# Substitutions in a nanobody against Enterococcus PhnH

The surface this nanobody covers runs from a helix near the target's N-terminus across neighbouring strands and loops, mixing hydrophobic patches with charged side chains. The target is PhnH, a phosphonate C-P lyase system protein from an unclassified Enterococcus. Nothing here has been tested at the bench: structures and binding effects are all computed.

Target sequence: MIHETQQVFRTLVHLNSYVGERGQLEELQATEPITSGIYLLAATLLDQEVSFSTLGIDAAKEAYIQQEFRSYPTTVSDADFIFVGAAALDEKIVELRQAKIGDLIDPQKSATIIVELDSLSTEGIHYQIEGPGINDQKNIELPAQLTELLRVRKELNREYPLGVDLILIDKQLVIMCIPRTTLIKEVA

Starting nanobody: QVQLQESGGGLVQAGGSLRLSCAASEHTSSIKALGWFRQAPGKEREFVAAILRRVGDTYYADSVKGRFTISRDNAKRTQYLQMSSLKPEDTAVYYCAASRKIFIISPEEYYDYWGQGTQVTVSS

The two are predicted to dock like this:
Amino acid sequence: MIHETQQVFRTLVHLNSYVGERGQLEELQATEPITSGIYLLAATLLDQEVSFSTLGIDAAKEAYIQQEFRSYPTTVSDADFIFVGAAALDEKIVELRQAKIGDLIDPQKSATIIVELDSLSTEGIHYQIEGPGINDQKNIELPAQLTELLRVRKELNREYPLGVDLILIDKQLVIMCIPRTTLIKEVA
Amino acid sequence: QVQLQESGGGLVQAGGSLRLSCAASEHTSSIKALGWFRQAPGKEREFVAAILRRVGDTYYADSVKGRFTISRDNAKRTQYLQMSSLKPEDTAVYYCAASRKIFIISPEEYYDYWGQGTQVTVSS
Repeated sequence: MIHETQQVFRTLVHLNSYVGERGQLEELQATEPITSGIYLLAATLLDQEVSFSTLGIDAAKEAYIQQEFRSYPTTVSDADFIFVGAAALDEKIVELRQAKIGDLIDPQKSATIIVELDSLSTEGIHYQIEGPGINDQKNIELPAQLTELLRVRKELNREYPLGVDLILIDKQLVIMCIPRTTLIKEVA
Repeated sequence: QVQLQESGGGLVQAGGSLRLSCAASEHTSSIKALGWFRQAPGKEREFVAAILRRVGDTYYADSVKGRFTISRDNAKRTQYLQMSSLKPEDTAVYYCAASRKIFIISPEEYYDYWGQGTQVTVSS
């Protein structure tokens, strides 16, 4: 576990330094009742000094995360980390409007949102991204499953450098990060 | 509140070396990354190097890879930037910084604490 979480941590640092790249995590066994992806990210990010919330993840799984990683469950509005199950990517995603975005004193007190989805394929809706970790601008494709999430993110990240950071992970443990400092434009 | 203070800047000939130091006023378990940024006249402040406090992994901007080495001494609450093979393009004010974020290290917007800066001038 220590070596696995160190590798996940290094992957996250890389993906936030090279925005738009995809990474691959190695699957863990025996992570039930939660997915290997949620398990790996929770084991890496959560501890007794941070709080978390879940969206589209049932109460038994939330209780498992609390006990396994010794982190404090709280509301979406107060959480440092928000785990979003794939089932929430439609109607429930609007609840993320309450997520912490930081403030003028501590912009870094923003939420990091960990989003589970079915697949991070190269086929999808075309976006252009700019910002730290991107040379000039870059074109990426993101699955249509993320459309509502990205609309909510645009609202949250309206006033730079406030907003939320995203970690996207699919069922095959393909992973991508979108920091709050990344500007995302729909391609006309 | 953590205060950072740089030292070791100055004038050096191209090809030379300098070692910058940055001392913190107190320990804090909340700091996850230590970094260096620089700002040349008329340019935006840019990332130079970072070190993860817990695991010790290091990260460098492409322009300084192989020439600069970041390190830290947690017992002394000090971080260092060893600069070698200096070029006139390295002339800048160098800032040390510290971040409470675990894994986002290159954008300056993720750094909470900043030093006052120290001038490094590399003559041709």

Numbering is sequential along each chain. Substitutions are always in the binder, and each mutant is compared with the current lead, initially the starting nanobody.

## I102Y, P107R and Y110F

With I102Y, P107R and Y110F, all in CDR3, predicted binding weakens. Originally, I102 rests on target F9, the binder's P107 meets target P132, and Y110 hydrogen-bonds to target D165 and the backbone of target R180. Phenylalanine lacks tyrosine's hydroxyl, but the mutant cannot be placed reliably and no substitution can be singled out.

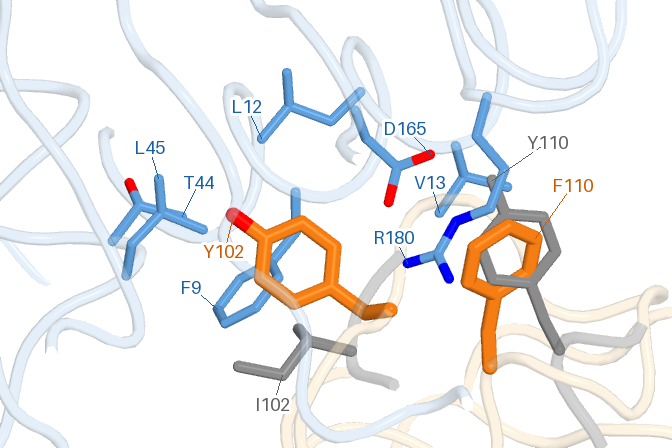
Y110F and I102Y near target F9, D165 and R180, with old side chains gray, new ones orange and target residues blue. In every panel, a dashed line is a polar contact in that particular model; the discussion ignores those that don't recur across predictions.

## I102F, F103L and I104S

According to the prediction, I102F, F103L and I104S make the binder worse at holding the target. In this CDR3 stretch, I102 touches target F9, F103 nestles among target L12, V13, N16, L45, T112 and I167, and I104 meets target N16 and D165. Shrinking the latter two may sacrifice hydrophobic contact, though the modelled pose is too uncertain to tell.

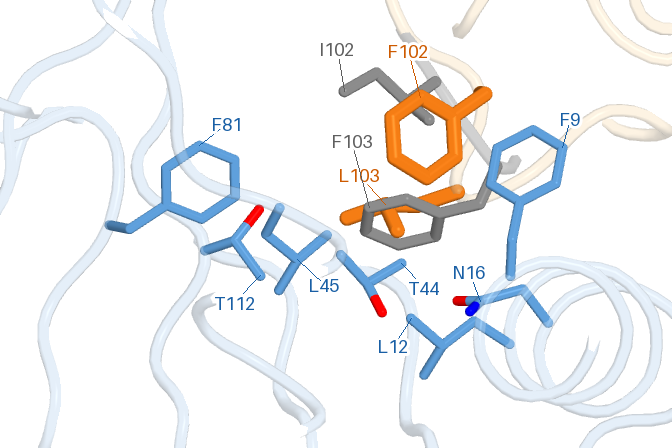
F103L and I102F near target F9, L12, N16 and T112.

## Y110L

Under Y110L, predicted affinity drops sharply, and no dependable pose emerges. Tyrosine both lies against and hydrogen-bonds to target D165 and R180. Leucine has neither ring nor hydroxyl, suggesting that hydrophobicity alone is insufficient here.

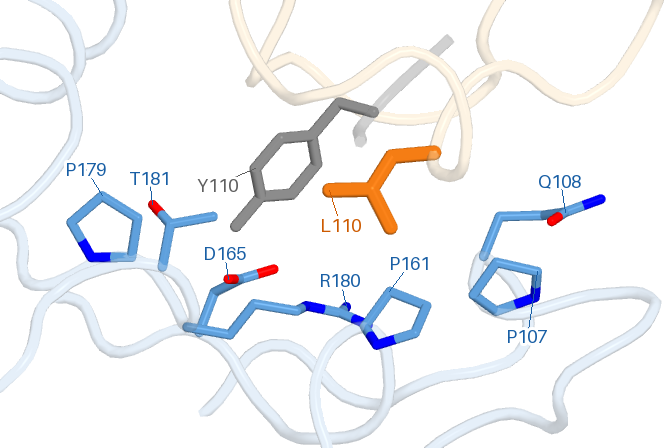
Y110L near target D165, P179 and R180.

## S29I, V55P and Y110Q

The thing to know about S29I, V55P and Y110Q is that they greatly weaken the predicted interaction. S29 in CDR1 only grazes target E49, as V55 in CDR2 does target Q6. Losing the better-connected Y110 is a plausible cause, but the substitutions come together and the new pose is unreliable.

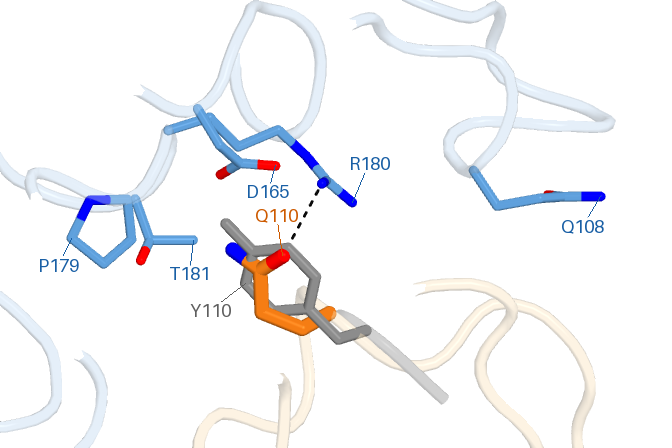
Y110Q near target Q108, D165 and R180.

## V55E, I104V and P107M

For V55E, I104V and P107M, the predicted consequence is a gain in binding. Where valine only brushed target Q6, E55 lies along target Q6, F9 and R10, with its backbone hydrogen-bonded to R10. Position 104 trades target N16 and D165 for P179, while M107 keeps the contact with target P132.

The binder's K101 also picks up target F81. Better coverage of the helix may help, although this mutant cannot apportion credit. All three substitutions carry forward into the current lead.

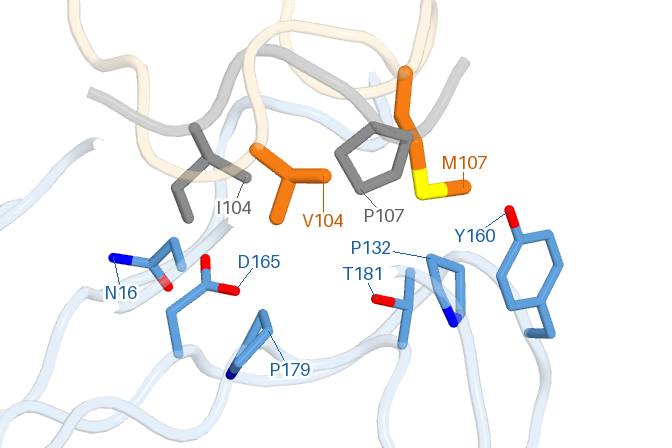
P107M and I104V near target N16, P132, D165 and P179.

## E55A

With E55A, predicted binding weakens greatly. Alanine keeps target Q6 but loses F9 and R10, so reach along the helix appears to matter. Elsewhere, the binder's K101 loses its hydrogen bond to target T112, while its S29 gains one to target E49.

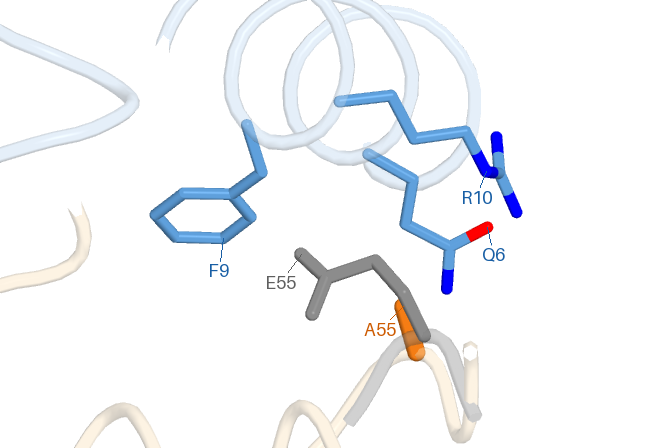
E55A beside target Q6, F9 and R10.

## T28K, Y59V and K101Y

According to the prediction, T28K, Y59V and K101Y leave the binder far worse at holding the target. T28 in CDR1 hardly reaches target E49, but Y59 in CDR2 covers target V13, and K101 in CDR3 hydrogen-bonds to target T112 and the S110 backbone. Shortening Y59 or removing the lysine's amine could each hurt; without a trustworthy pose, the cause stays open.

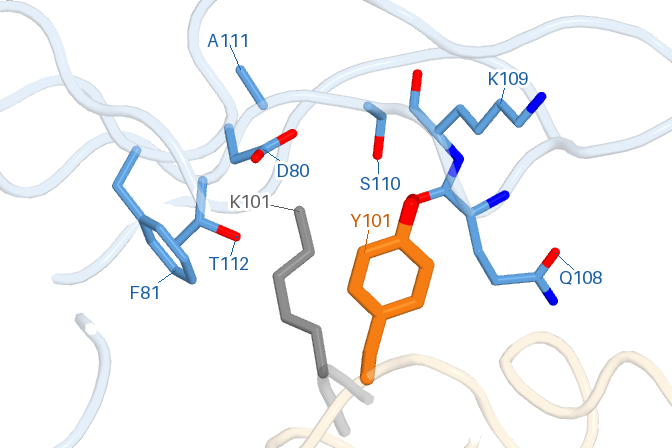
K101Y near target F81, S110 and T112.

## E109N

Under E109N, in CDR3, predicted affinity goes up. Asparagine keeps a hydrogen bond to target Y160 and contact with target P161, and adds target P107, although the backbone hydrogen bond to target R180 goes.

A neutral residue may suit these prolines better than a carboxylate. Other contacts shift both ways, with binder F103 gaining target D165 but losing L12, so the explanation is incomplete. This mutant becomes the current lead.

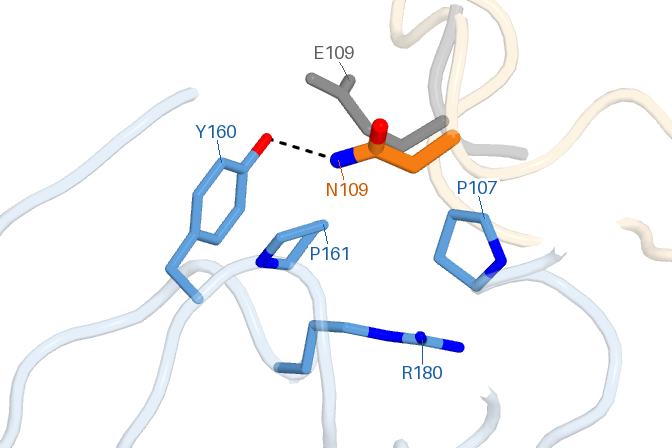
E109N among target P107, Y160, P161 and R180.

## D57Q

The thing to know about D57Q is that it weakens the predicted interaction. D57 in CDR2 forms a salt bridge with target R10, whereas neutral glutamine makes only glancing contact. The lost charge pairing is the likely cost.

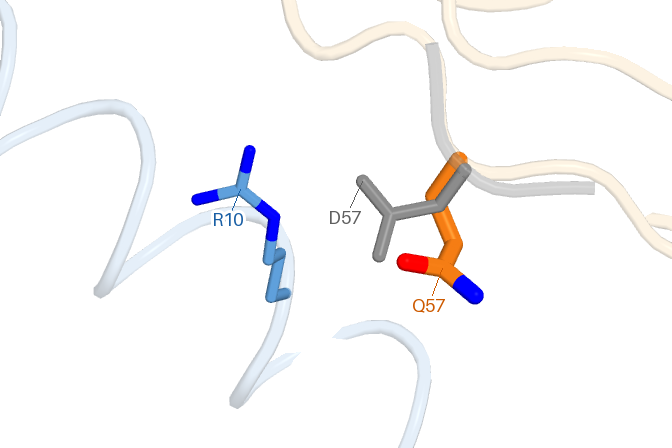
D57Q beside target R10.

## D57N

For D57N, the predicted consequence is a large loss of binding, with no reliable pose. Asparagine is about the size of aspartate but cannot form the salt bridge to target R10. Together with D57Q, this points to charge, though the contacts don't explain why asparagine fares worse.

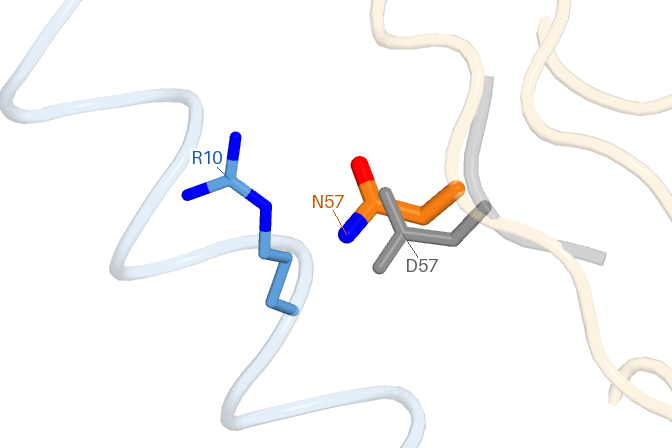
D57N beside target R10.

## E55I

With E55I, predicted binding weakens. Isoleucine still touches target Q6, F9 and R10, but binder L52 loses target F9, and binder F103 and D112 lose target D165 and Q108, respectively. Touching the same helix residues seems insufficient; glutamate's flexibility or its charge near R10 may matter.

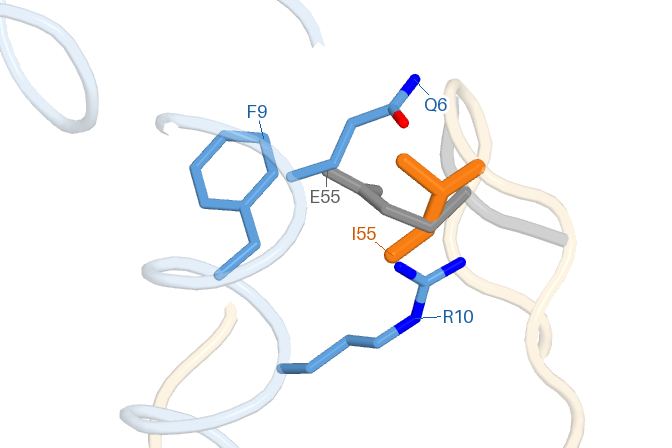
E55I beside target Q6, F9 and R10.

## E55F, Y111F and D112E

According to the prediction, E55F, Y111F and D112E make the binder much worse at holding the target. In the current lead, E55 lines the target helix, while in CDR3 Y111 skims target Q108 and D112 rests against it. A bulky ring at 55 may fit poorly, but the pose is uncertain and the other substitutions could contribute.

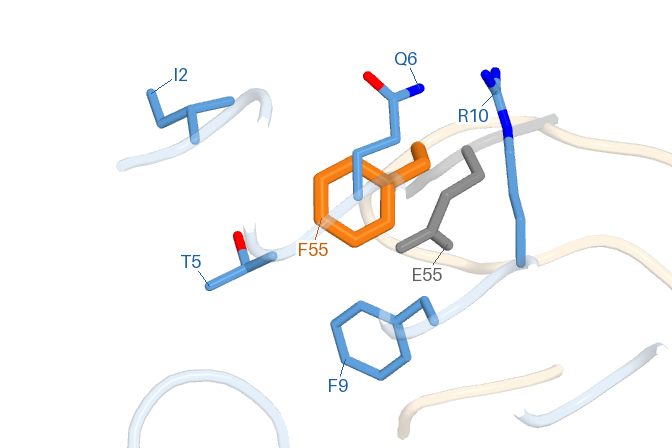
E55F near target T5, Q6, F9 and R10.

## N109I

Under N109I, predicted affinity rises. Isoleucine gives up the hydrogen bond to target Y160 and instead sits against that residue, along with target P107, P161 and R180. Proline rings, an aromatic ring and arginine's aliphatic stem offer nonpolar surface, which probably rewards a hydrophobic partner. Binder E55 also regains its backbone hydrogen bond to target R10, and I109 joins the current lead.

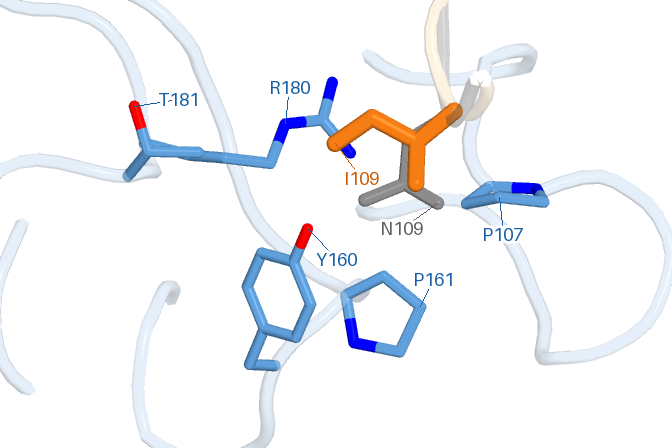
N109I among target P107, Y160, P161 and R180.

## E55V, V104I and M107R

The thing to know about E55V, V104I and M107R is that they severely weaken the predicted interaction. V55 loses target F9 and the hydrogen bond to target R10, and binder L52 also leaves F9. I104 keeps target P179 and adds N16, while R107 exchanges target P132 and T181 for a hydrogen bond to target Y160. Lost nonpolar contact at either 55 or 107 could be responsible.

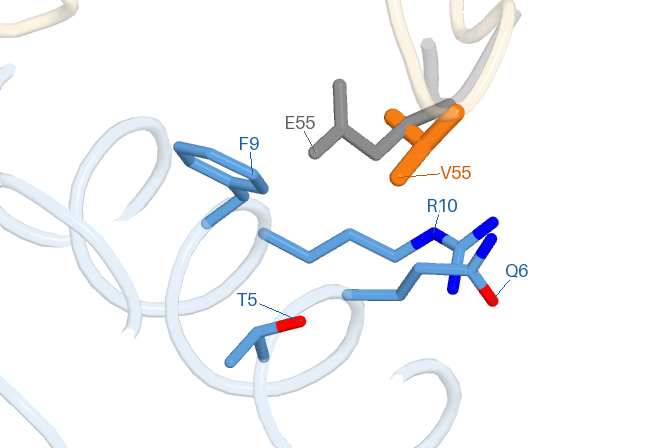
E55V near target Q6, F9 and R10.

## Y110T

For Y110T, the predicted consequence is a loss of binding. Threonine has a hydroxyl but is apparently too short to reach target D165, and only brushes target Q108. Binder F103, V104 and I109 also lose target I167, P179 and R180, respectively. Despite a few new contacts elsewhere, this suggests that tyrosine helps seat CDR3.

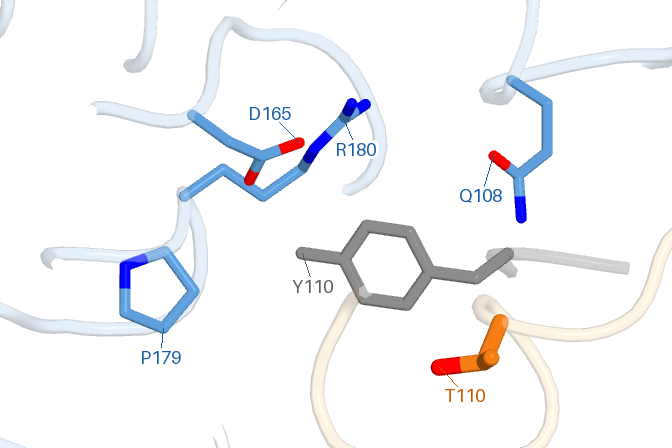
Y110T near target Q108, D165 and R180.

## L52M, K101L and Y110D

With L52M, K101L and Y110D, predicted binding falls steeply. L52 in CDR2 covers target F9 and V13. Leucine at 101 cannot make lysine's side-chain hydrogen bonds around target S110 and T112, and aspartate at 110 could repel target D165. With no credible pose, these remain untested explanations.

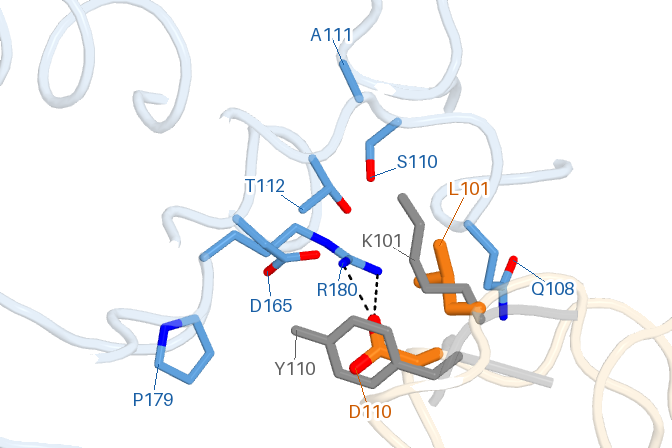
K101L and Y110D near target S110, T112, D165 and R180.

## The final design

The best design is the N109I mutant, which carries V55E, I104V, P107M and E109I relative to the start. Its predicted binding is far better than the starting nanobody's, and its interface is modelled with confidence.

Final sequence: QVQLQESGGGLVQAGGSLRLSCAASEHTSSIKALGWFRQAPGKEREFVAAILRREGDTYYADSVKGRFTISRDNAKRTQYLQMSSLKPEDTAVYYCAASRKIFVISMEIYYDYWGQGTQVTVSS

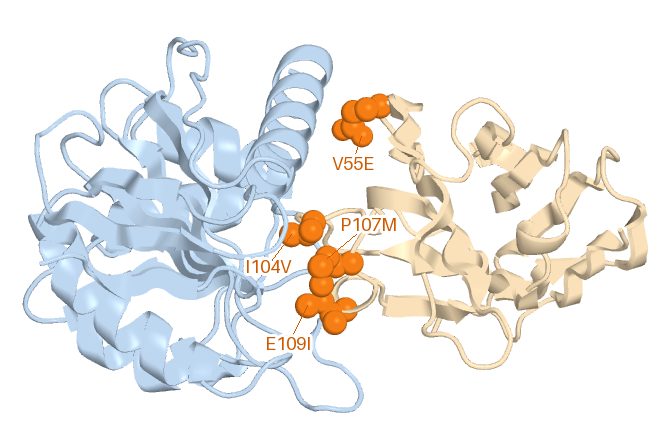
The final complex, with the target pale blue, the binder pale orange and side chains that differ from the start as orange spheres.

## What this target wants from a binder

Along the target helix, the predictions favor acidic CDR2 residues: aspartate at 57 to pair with target R10, and glutamate at 55 to lie along target Q6, F9 and R10. In CDR3, they favor tyrosine at 110, reaching target D165, and hydrophobic isoleucine at 109, among target P107, Y160, P161 and R180.

Binder L52, Y59, I102, F103, V104 and M107 supply further nonpolar contact, and K101 hydrogen-bonds to target S110 and T112. These positions were only changed in combination, so their individual requirements are less certain.

The predictions argue against neutralizing D57, shrinking E55 or making it hydrophobic, and replacing Y110 with a smaller, nonaromatic residue. They also give no reason to trade nonpolar contact at 109 for a hydrogen bond.